# Designing a nanobody against an Arcobacteraceae response regulator

The target is a response regulator from Arcobacteraceae, possibly a single domain of it: MYENLKNINILYVEDDEFIREQTATLLSVVFNKIHTAIDGQDGINKFNALNDEIHVVVTDINMPKISGIDMSKNIKSNVERDIPIIAISAYSQEDHILEDIADLFTFYLRKPTQIKDLIKSIGDAFELTR

The starting nanobody, numbered sequentially along its chain: QVQLQESGGGLVQAGGSLRLSCAASGIIIRDTYAAWYRQTPGKQRERIAIIRVDDTIDYVDSVKGRFTISRDDAKNTMYLQMNSLIPEDTAVYYCNLIRDTPDRIGAFWGRGTQVTVSS

A model of the two together, with the target as the first chain:
């Protein structure tokens, strides 16, 4: 059975304008709708406005104001459905930290992240929550 | 594809015992950080026991001495032996596996099994 990626809507949260635009463009070739957010607060606001339309959230962890962790806690506390969230981070993760955040993130990607790995992870995350 | 299936839950009187199982496919439990979580209505899931790749084990204080986590590599199954159960142990119990690979770290969850402890 093949995976139908063109049915997946994404909320992509990234504070770097160049990275955000480049990545969103690449994801739009594969997925249905790519909604972008410039920081954790913008991510919360857009998720609340779009809610059931969003199938997968992708977020950088280290962002100004509200981190991807704090944003993800907020998003998950405000919905009853299982919303898969993929984290991206520049820092290496220790096993202890991963055990503490397992409830928040379906996948955790280390920077530098290749677009093919992000695409596969989004597809896999969608399938896990169906 | 990864699938986790918990079993062994049910209704038990206080002081009794249950053994929960988590059977895995598409993932090798030995290669993961394997844990049991539980959740009561209105609260966040709580990790209560973990067995790590290097076989180190930790429990939260509320279950130490009463619960035992283990795994059977041949059956690719993780267990939680629950003894001396009290009504406060009533919850949905979930298995969780964390797999660390070069391309990503993934967290995988079962659907949960209900444990109800009557007084």
């Amino acid at each position: 059975m093949y995976e139908n990626l063109k049915n997946i809507n994404i909320l992509y949260v990234e504070d770097d304008e160049f990275i955000r635009e480049q990545t969103a463009t690449l994801l739009s070739v594969v997925f249905n709708k790519i909604h972008t957010a410039i920081d954790g607060q913008d991510g919360i606001n857009k998720f609340n406005a779009l809610n059931d339309e969003i199938h997968v959230v992708v977020t950088d962890i280290n962002m100004p104001k509200i981190s991807g962790i704090d944003m993800s806690k907020n998003i998950k506390s405000n919905v009853e459905r299982d919303i898969p969230i993929i984290a991206i981070s520049a820092y290496s993760q220790e096993d202890h930290i991963l055990e503490d955040i397992a409830d928040l993130f379906t996948f955790y990607l280390r920077k530098p992240t290749q677009i093919k790995d992000l695409i596969k992870s989004i597809g896999d995350a969608f399938e896990l929550t169906r | 594809q990864v699938q986790l299936q918990e079993s062994g839950g049910g209704l038990v009187q206080a002081g009794g015992s249950l053994r929960l199982s988590c059977a895995a496919s598409g993932i090798i439990i030995r290669d993961t950080y394997a844990a049991w979580y539980r959740q009561t209505p209105g609260k966040q899931r709580e990790r209560i026991a973990i067995i790590r790749v290097d076989d180190t084990i930790d429990y939260v204080d509320s279950v130490k001495g009463r619960f035992t986590i283990s795994r059977d590599d041949a059956k690719n199954t993780m267990y939680l032996q629950m003894n001396s159960l009290i009504p406060e142990d009533t919850a949905v119990y979930y298995c969780n596996l964390i797999r660390d690979t070069p391309d990503r770290i993934g967290a995988f969850w079962g659907r949960g099994t209900q444990v109800t402890v009557s007084s």

All structures and effects on binding described here are computed by a model, not measured.

## CDR3 and CDR1

What happens when the binder's CDR3 takes the swap Ile105 to Tyr?

Prediction: The mutant is far less likely to bind, by the model, so the starting design remains the baseline. Ile105 rests against target Leu98, Tyr108 and Arg110, and its backbone hydrogen-bonds to that of Tyr108. With tyrosine, the model cannot place the binder reliably, which suggests the ring is too bulky here.

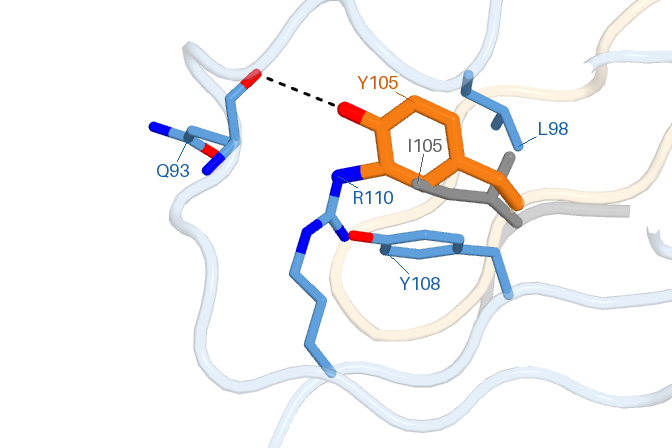
Ile105 to Tyr, with the old side chain in gray, the new one in orange and target Gln93, Leu98, Tyr108 and Arg110 in blue. Here and below, any dashes link polar atoms that lie close in one sampled model; the text follows the consensus of the predictions, so the two can differ.

How does the neighbouring swap, Arg104 to Phe, fare?

Prediction: It underperforms heavily in silico and is dropped. Arg104 lies against target Phe107 and Leu109, hydrogen-bonds to Ser121 and forms a salt bridge with Asp124, despite the target's positive Lys120 nearby. The mutant yields no dependable complex, probably because phenylalanine cannot supply those polar bonds.

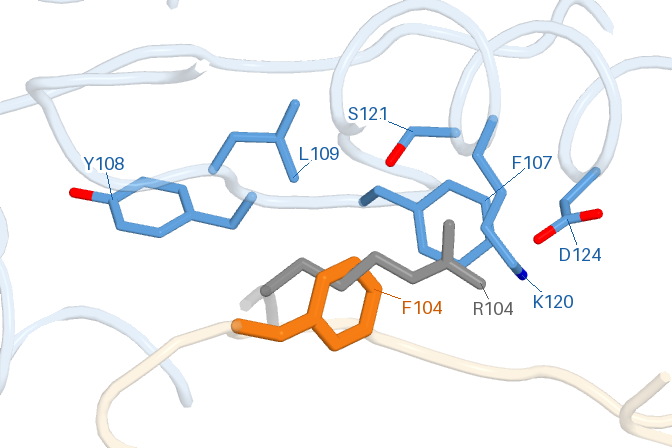
Arg104 to Phe, beside target Phe107, Leu109, Lys120, Ser121 and Asp124.

What does Tyr33 to Arg do in the binder's CDR1?

Prediction: This mutant outperforms the baseline in silico and replaces it. Tyrosine hydrogen-bonds to target Asp95, whereas arginine forms salt bridges with Asp95 and Glu99. A positive charge seems to suit this acidic helix. Nearby, binder Tyr37 gains a hydrogen bond to the Glu99 backbone, and binder Arg47 moves its salt bridge from Glu99 to target Asp100.

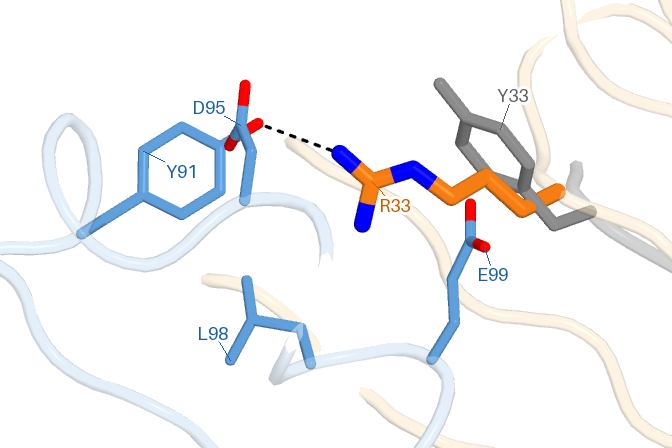
Tyr33 to Arg, with target Tyr91, Asp95, Leu98 and Glu99.

## Along CDR3

What follows from changing binder Phe108 to Leu?

Prediction: Binding is about as likely as before, by the model, and the baseline keeps Phe108. The ring touches target Phe107, while leucine finds no lasting partner, so that aromatic contact appears to contribute little.

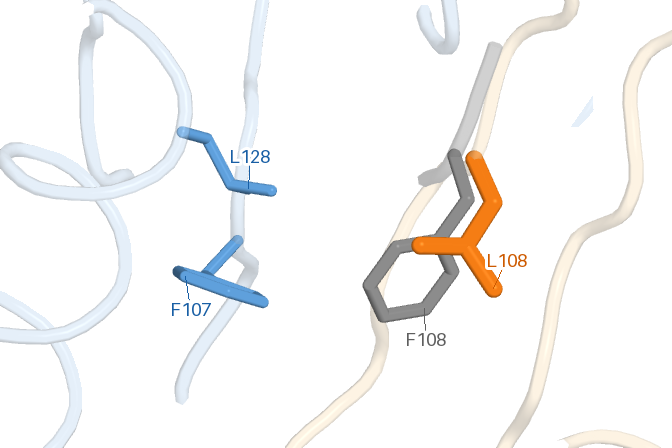
Phe108 to Leu, near target Phe107 and Leu128.

And if binder Ala107 changes to Leu?

Prediction: The mutant underperforms in silico and is set aside. Leucine preserves alanine's backbone hydrogen bond with target Thr106 and adds contact with Ala102, Phe105 and Phe107. Meanwhile, binder Ile98 shifts from target Ala102 to Leu98, so the added bulk may disturb its neighbours.

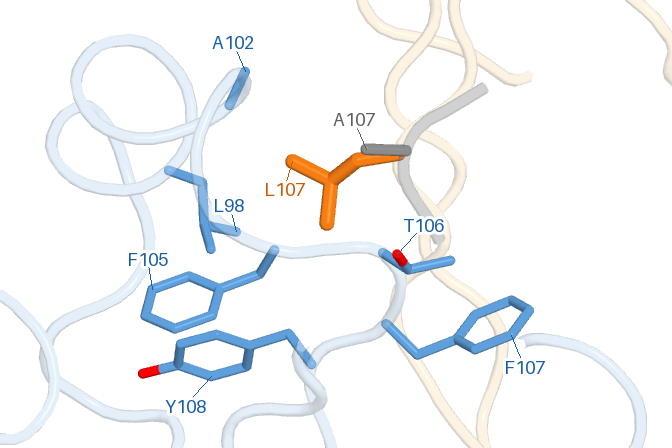
Ala107 to Leu, among target Leu98, Ala102, Phe105, Thr106 and Phe107.

How does the binder respond to Ile105 to Val?

Prediction: By the model, it is more likely to bind, and Val105 joins Arg33 in the baseline. Valine keeps the contacts with target Leu98 and Tyr108, including the backbone hydrogen bond, but no longer reaches Arg110. Taken with the tyrosine result, this suggests a tight space that a smaller branched side chain fits more comfortably.

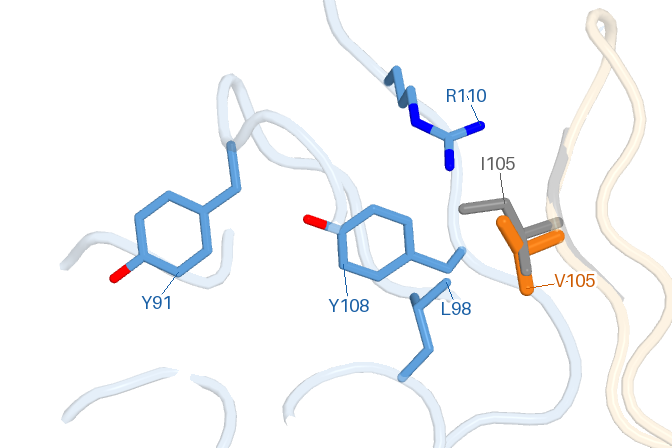
Ile105 to Val, with target Tyr91, Leu98, Tyr108 and Arg110.

What is the effect of Ile98 to Gly, early in CDR3?

Prediction: The mutant underperforms by a wide margin in silico, so Ile98 stays. In this baseline, isoleucine sits against target Glu99 and Ala102; with glycine, the model finds no convincing arrangement. Removing the side chain may leave a gap and make the loop too flexible.

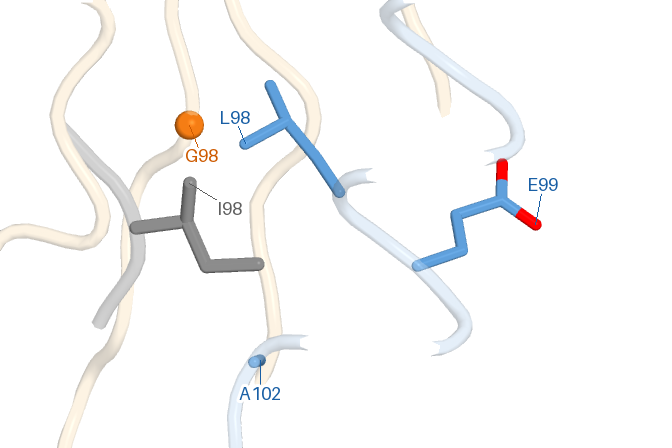
Ile98 to Gly, facing target Leu98, Glu99 and Ala102.

What about binder Phe108 to Trp?

Prediction: Binding becomes less likely, by the model, and the swap is not kept. Tryptophan touches target Phe107 and Leu128, just as phenylalanine now does, but binder Ala107 loses contact with target Ala102. Since leucine is tolerated here, the cost may come from the larger ring nudging the loop.

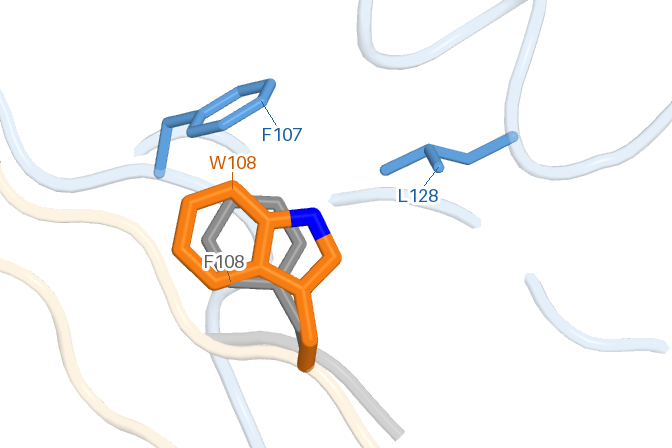
Phe108 to Trp, next to target Phe107 and Leu128.

Where does Ile98 to Thr leave the binder?

Prediction: It performs about level with the baseline in silico and is not carried forward. Isoleucine meets target Glu99 and Ala102, while threonine only grazes Ala102. Binder Arg33 and Tyr37 also lose their bonds to Glu99, at no evident cost. Threonine branches like isoleucine and may preserve a loop shape that glycine cannot.

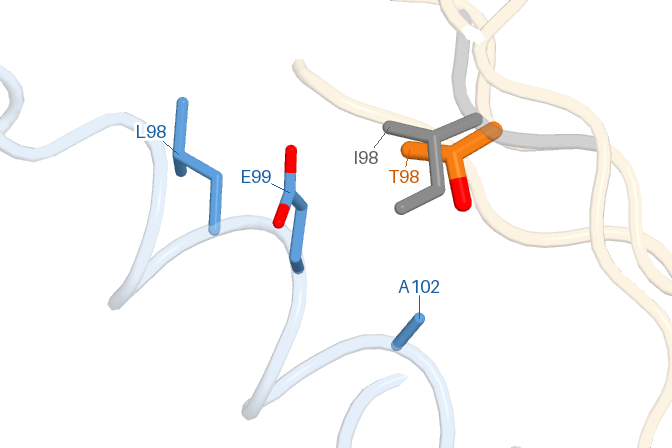
Ile98 to Thr, alongside target Leu98, Glu99 and Ala102.

## CDR2 and CDR3

What comes of Ile50 to Arg in the binder's CDR2?

Prediction: The mutant is less likely to bind, by the model, and Ile50 remains. Simple contact with target Glu99 becomes a salt bridge, and binder Arg47 and Arg52 gain bridges to target Glu99 and Asp95, respectively. However, binder Arg33 loses its hold on Asp95, and binder Tyr37 its bond to Glu99. The clustered arginines may be competing for the same acids.

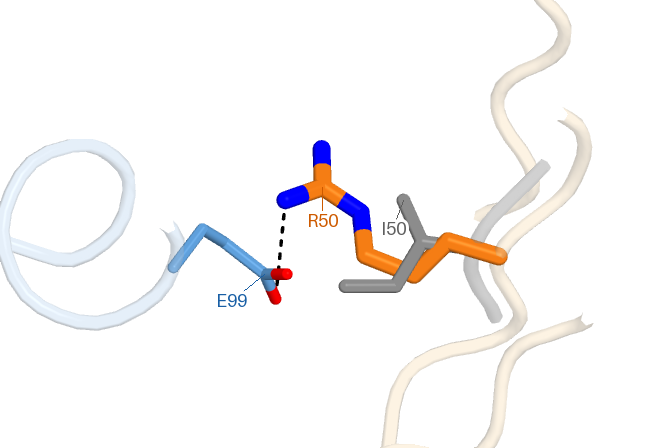
Ile50 to Arg, beside target Glu99.

Back in CDR3, how does Ala107 to Asn compare?

Prediction: It outperforms the baseline in silico and is carried forward. Like alanine, asparagine touches target Ala102 and pairs backbones with Thr106, but it adds a hydrogen bond to the backbone of target Phe105. Leucine's side chain cannot make that bond, which may explain their different outcomes.

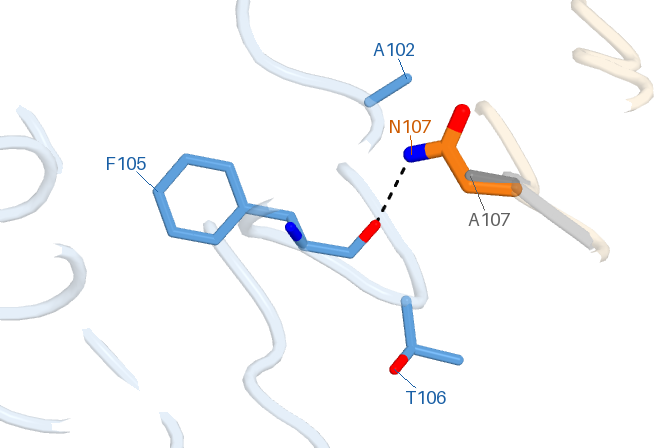
Ala107 to Asn, with target Ala102, Phe105 and Thr106.

What happens with binder Arg104 to His?

Prediction: Binding is much less likely, by the model, so arginine stays. Histidine merely brushes target Leu109 and Ser121, giving up the Ser121 hydrogen bond and the Asp124 salt bridge. Binder Asn107 also loses its backbone bond with target Thr106. Histidine is probably too short, and too seldom charged, to stand in.

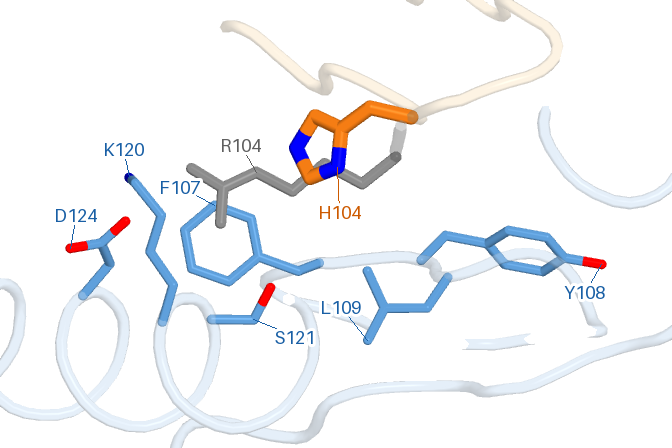
Arg104 to His, near target Leu109, Lys120, Ser121 and Asp124.

How does the binder's Asp100 to Tyr, also in CDR3, turn out?

Prediction: The mutant greatly underperforms in silico and is discarded. Aspartate forms a salt bridge with target Arg110, whereas tyrosine leans on target Asp95 and Leu98. The bridges from binder Arg33 to target Glu99 and binder Arg45 to target Asp103 disappear too. The new contacts apparently cannot make up for the lost charge pairing.

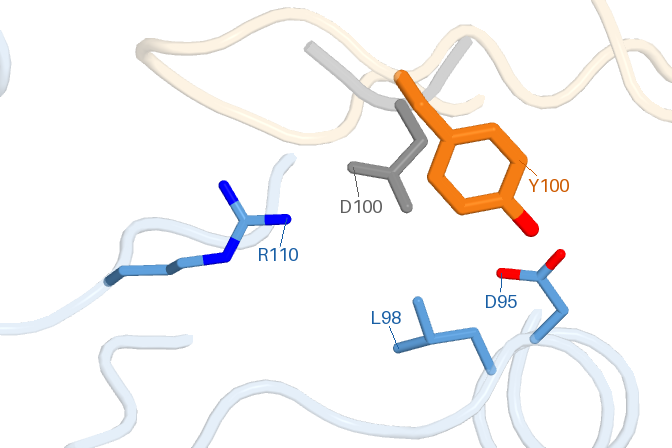
Binder Asp100 to Tyr, with target Asp95, Leu98 and Arg110.

What does Thr56 to Ser do in CDR2?

Prediction: The mutant is about as likely to bind as the baseline, by the model, and Thr56 is retained. Neither side chain makes persistent contact with the target, which probably explains the tie.

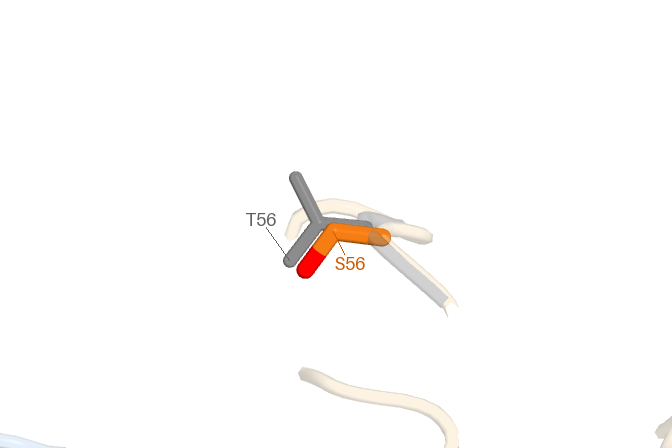
Thr56 to Ser, with no target residue close enough to draw.

What results from Ile98 to Tyr in CDR3?

Prediction: In silico it underperforms severely, leaving the baseline unchanged. Isoleucine fits against target Glu99 and Ala102, but tyrosine leaves the binder's placement uncertain. Alongside glycine and threonine, this points to a site suited to medium-sized side chains.

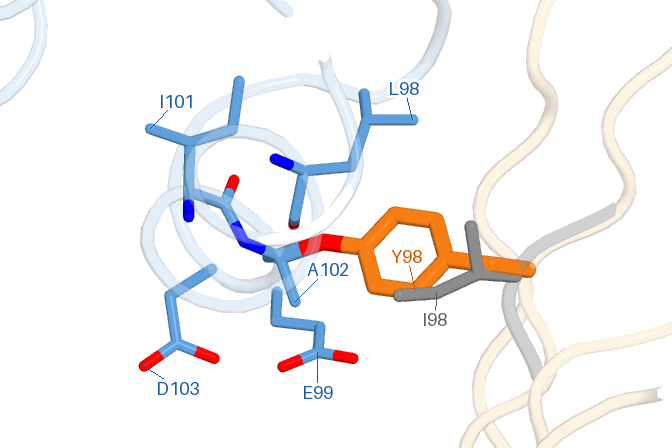
Ile98 to Tyr, among target Leu98, Glu99, Ile101, Ala102 and Asp103.

How does Arg104 to Phe fare on the current baseline?

Prediction: Again the mutant is far less likely to bind, by the model, and it is dropped. Of arginine's contacts, phenylalanine retains only target Leu109, while binder Ile98 and Asn107 lose touch with target Ala102. As with histidine, the missing bonds to target Ser121 and Asp124 are a plausible cause.

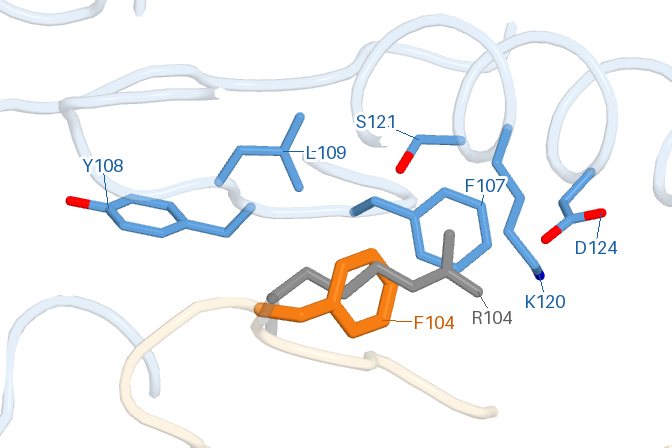
Arg104 to Phe, with target Phe107, Leu109, Lys120, Ser121 and Asp124.

## The whole interface

The best design combines Tyr33 to Arg, Ile105 to Val and Ala107 to Asn, and far outperforms the start in silico.

Its sequence: QVQLQESGGGLVQAGGSLRLSCAASGIIIRDTRAAWYRQTPGKQRERIAIIRVDDTIDYVDSVKGRFTISRDDAKNTMYLQMNSLIPEDTAVYYCNLIRDTPDRVGNFWGRGTQVTVSS

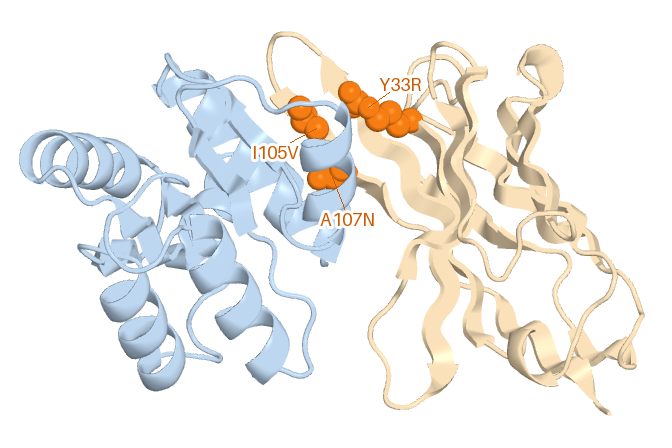
The final complex, with the target pale blue, the binder pale orange and its changed side chains, Arg33, Val105 and Asn107, as orange spheres.

The predictions favor well-placed positive charge along the target's acidic helix, where binder Arg33, Arg45, Arg47 and Arg52 together engage target Asp95, Glu99, Asp100 and Asp103. In CDR3, they favor keeping Arg104 for target Ser121 and Asp124, and binder Asp100 for target Arg110.

Elsewhere in that loop, the model prefers a compact valine at 105 and a hydrogen-bonding asparagine at 107, both paired with the target's backbone, and a medium, branched side chain at 98. Leucine at 108 and serine at CDR2 position 56 are tolerated.

The predictions argue against aromatic rings at binder positions 98, 100, 104 and 105, as well as glycine at 98, leucine at 107, tryptophan at 108 and an extra arginine at 50.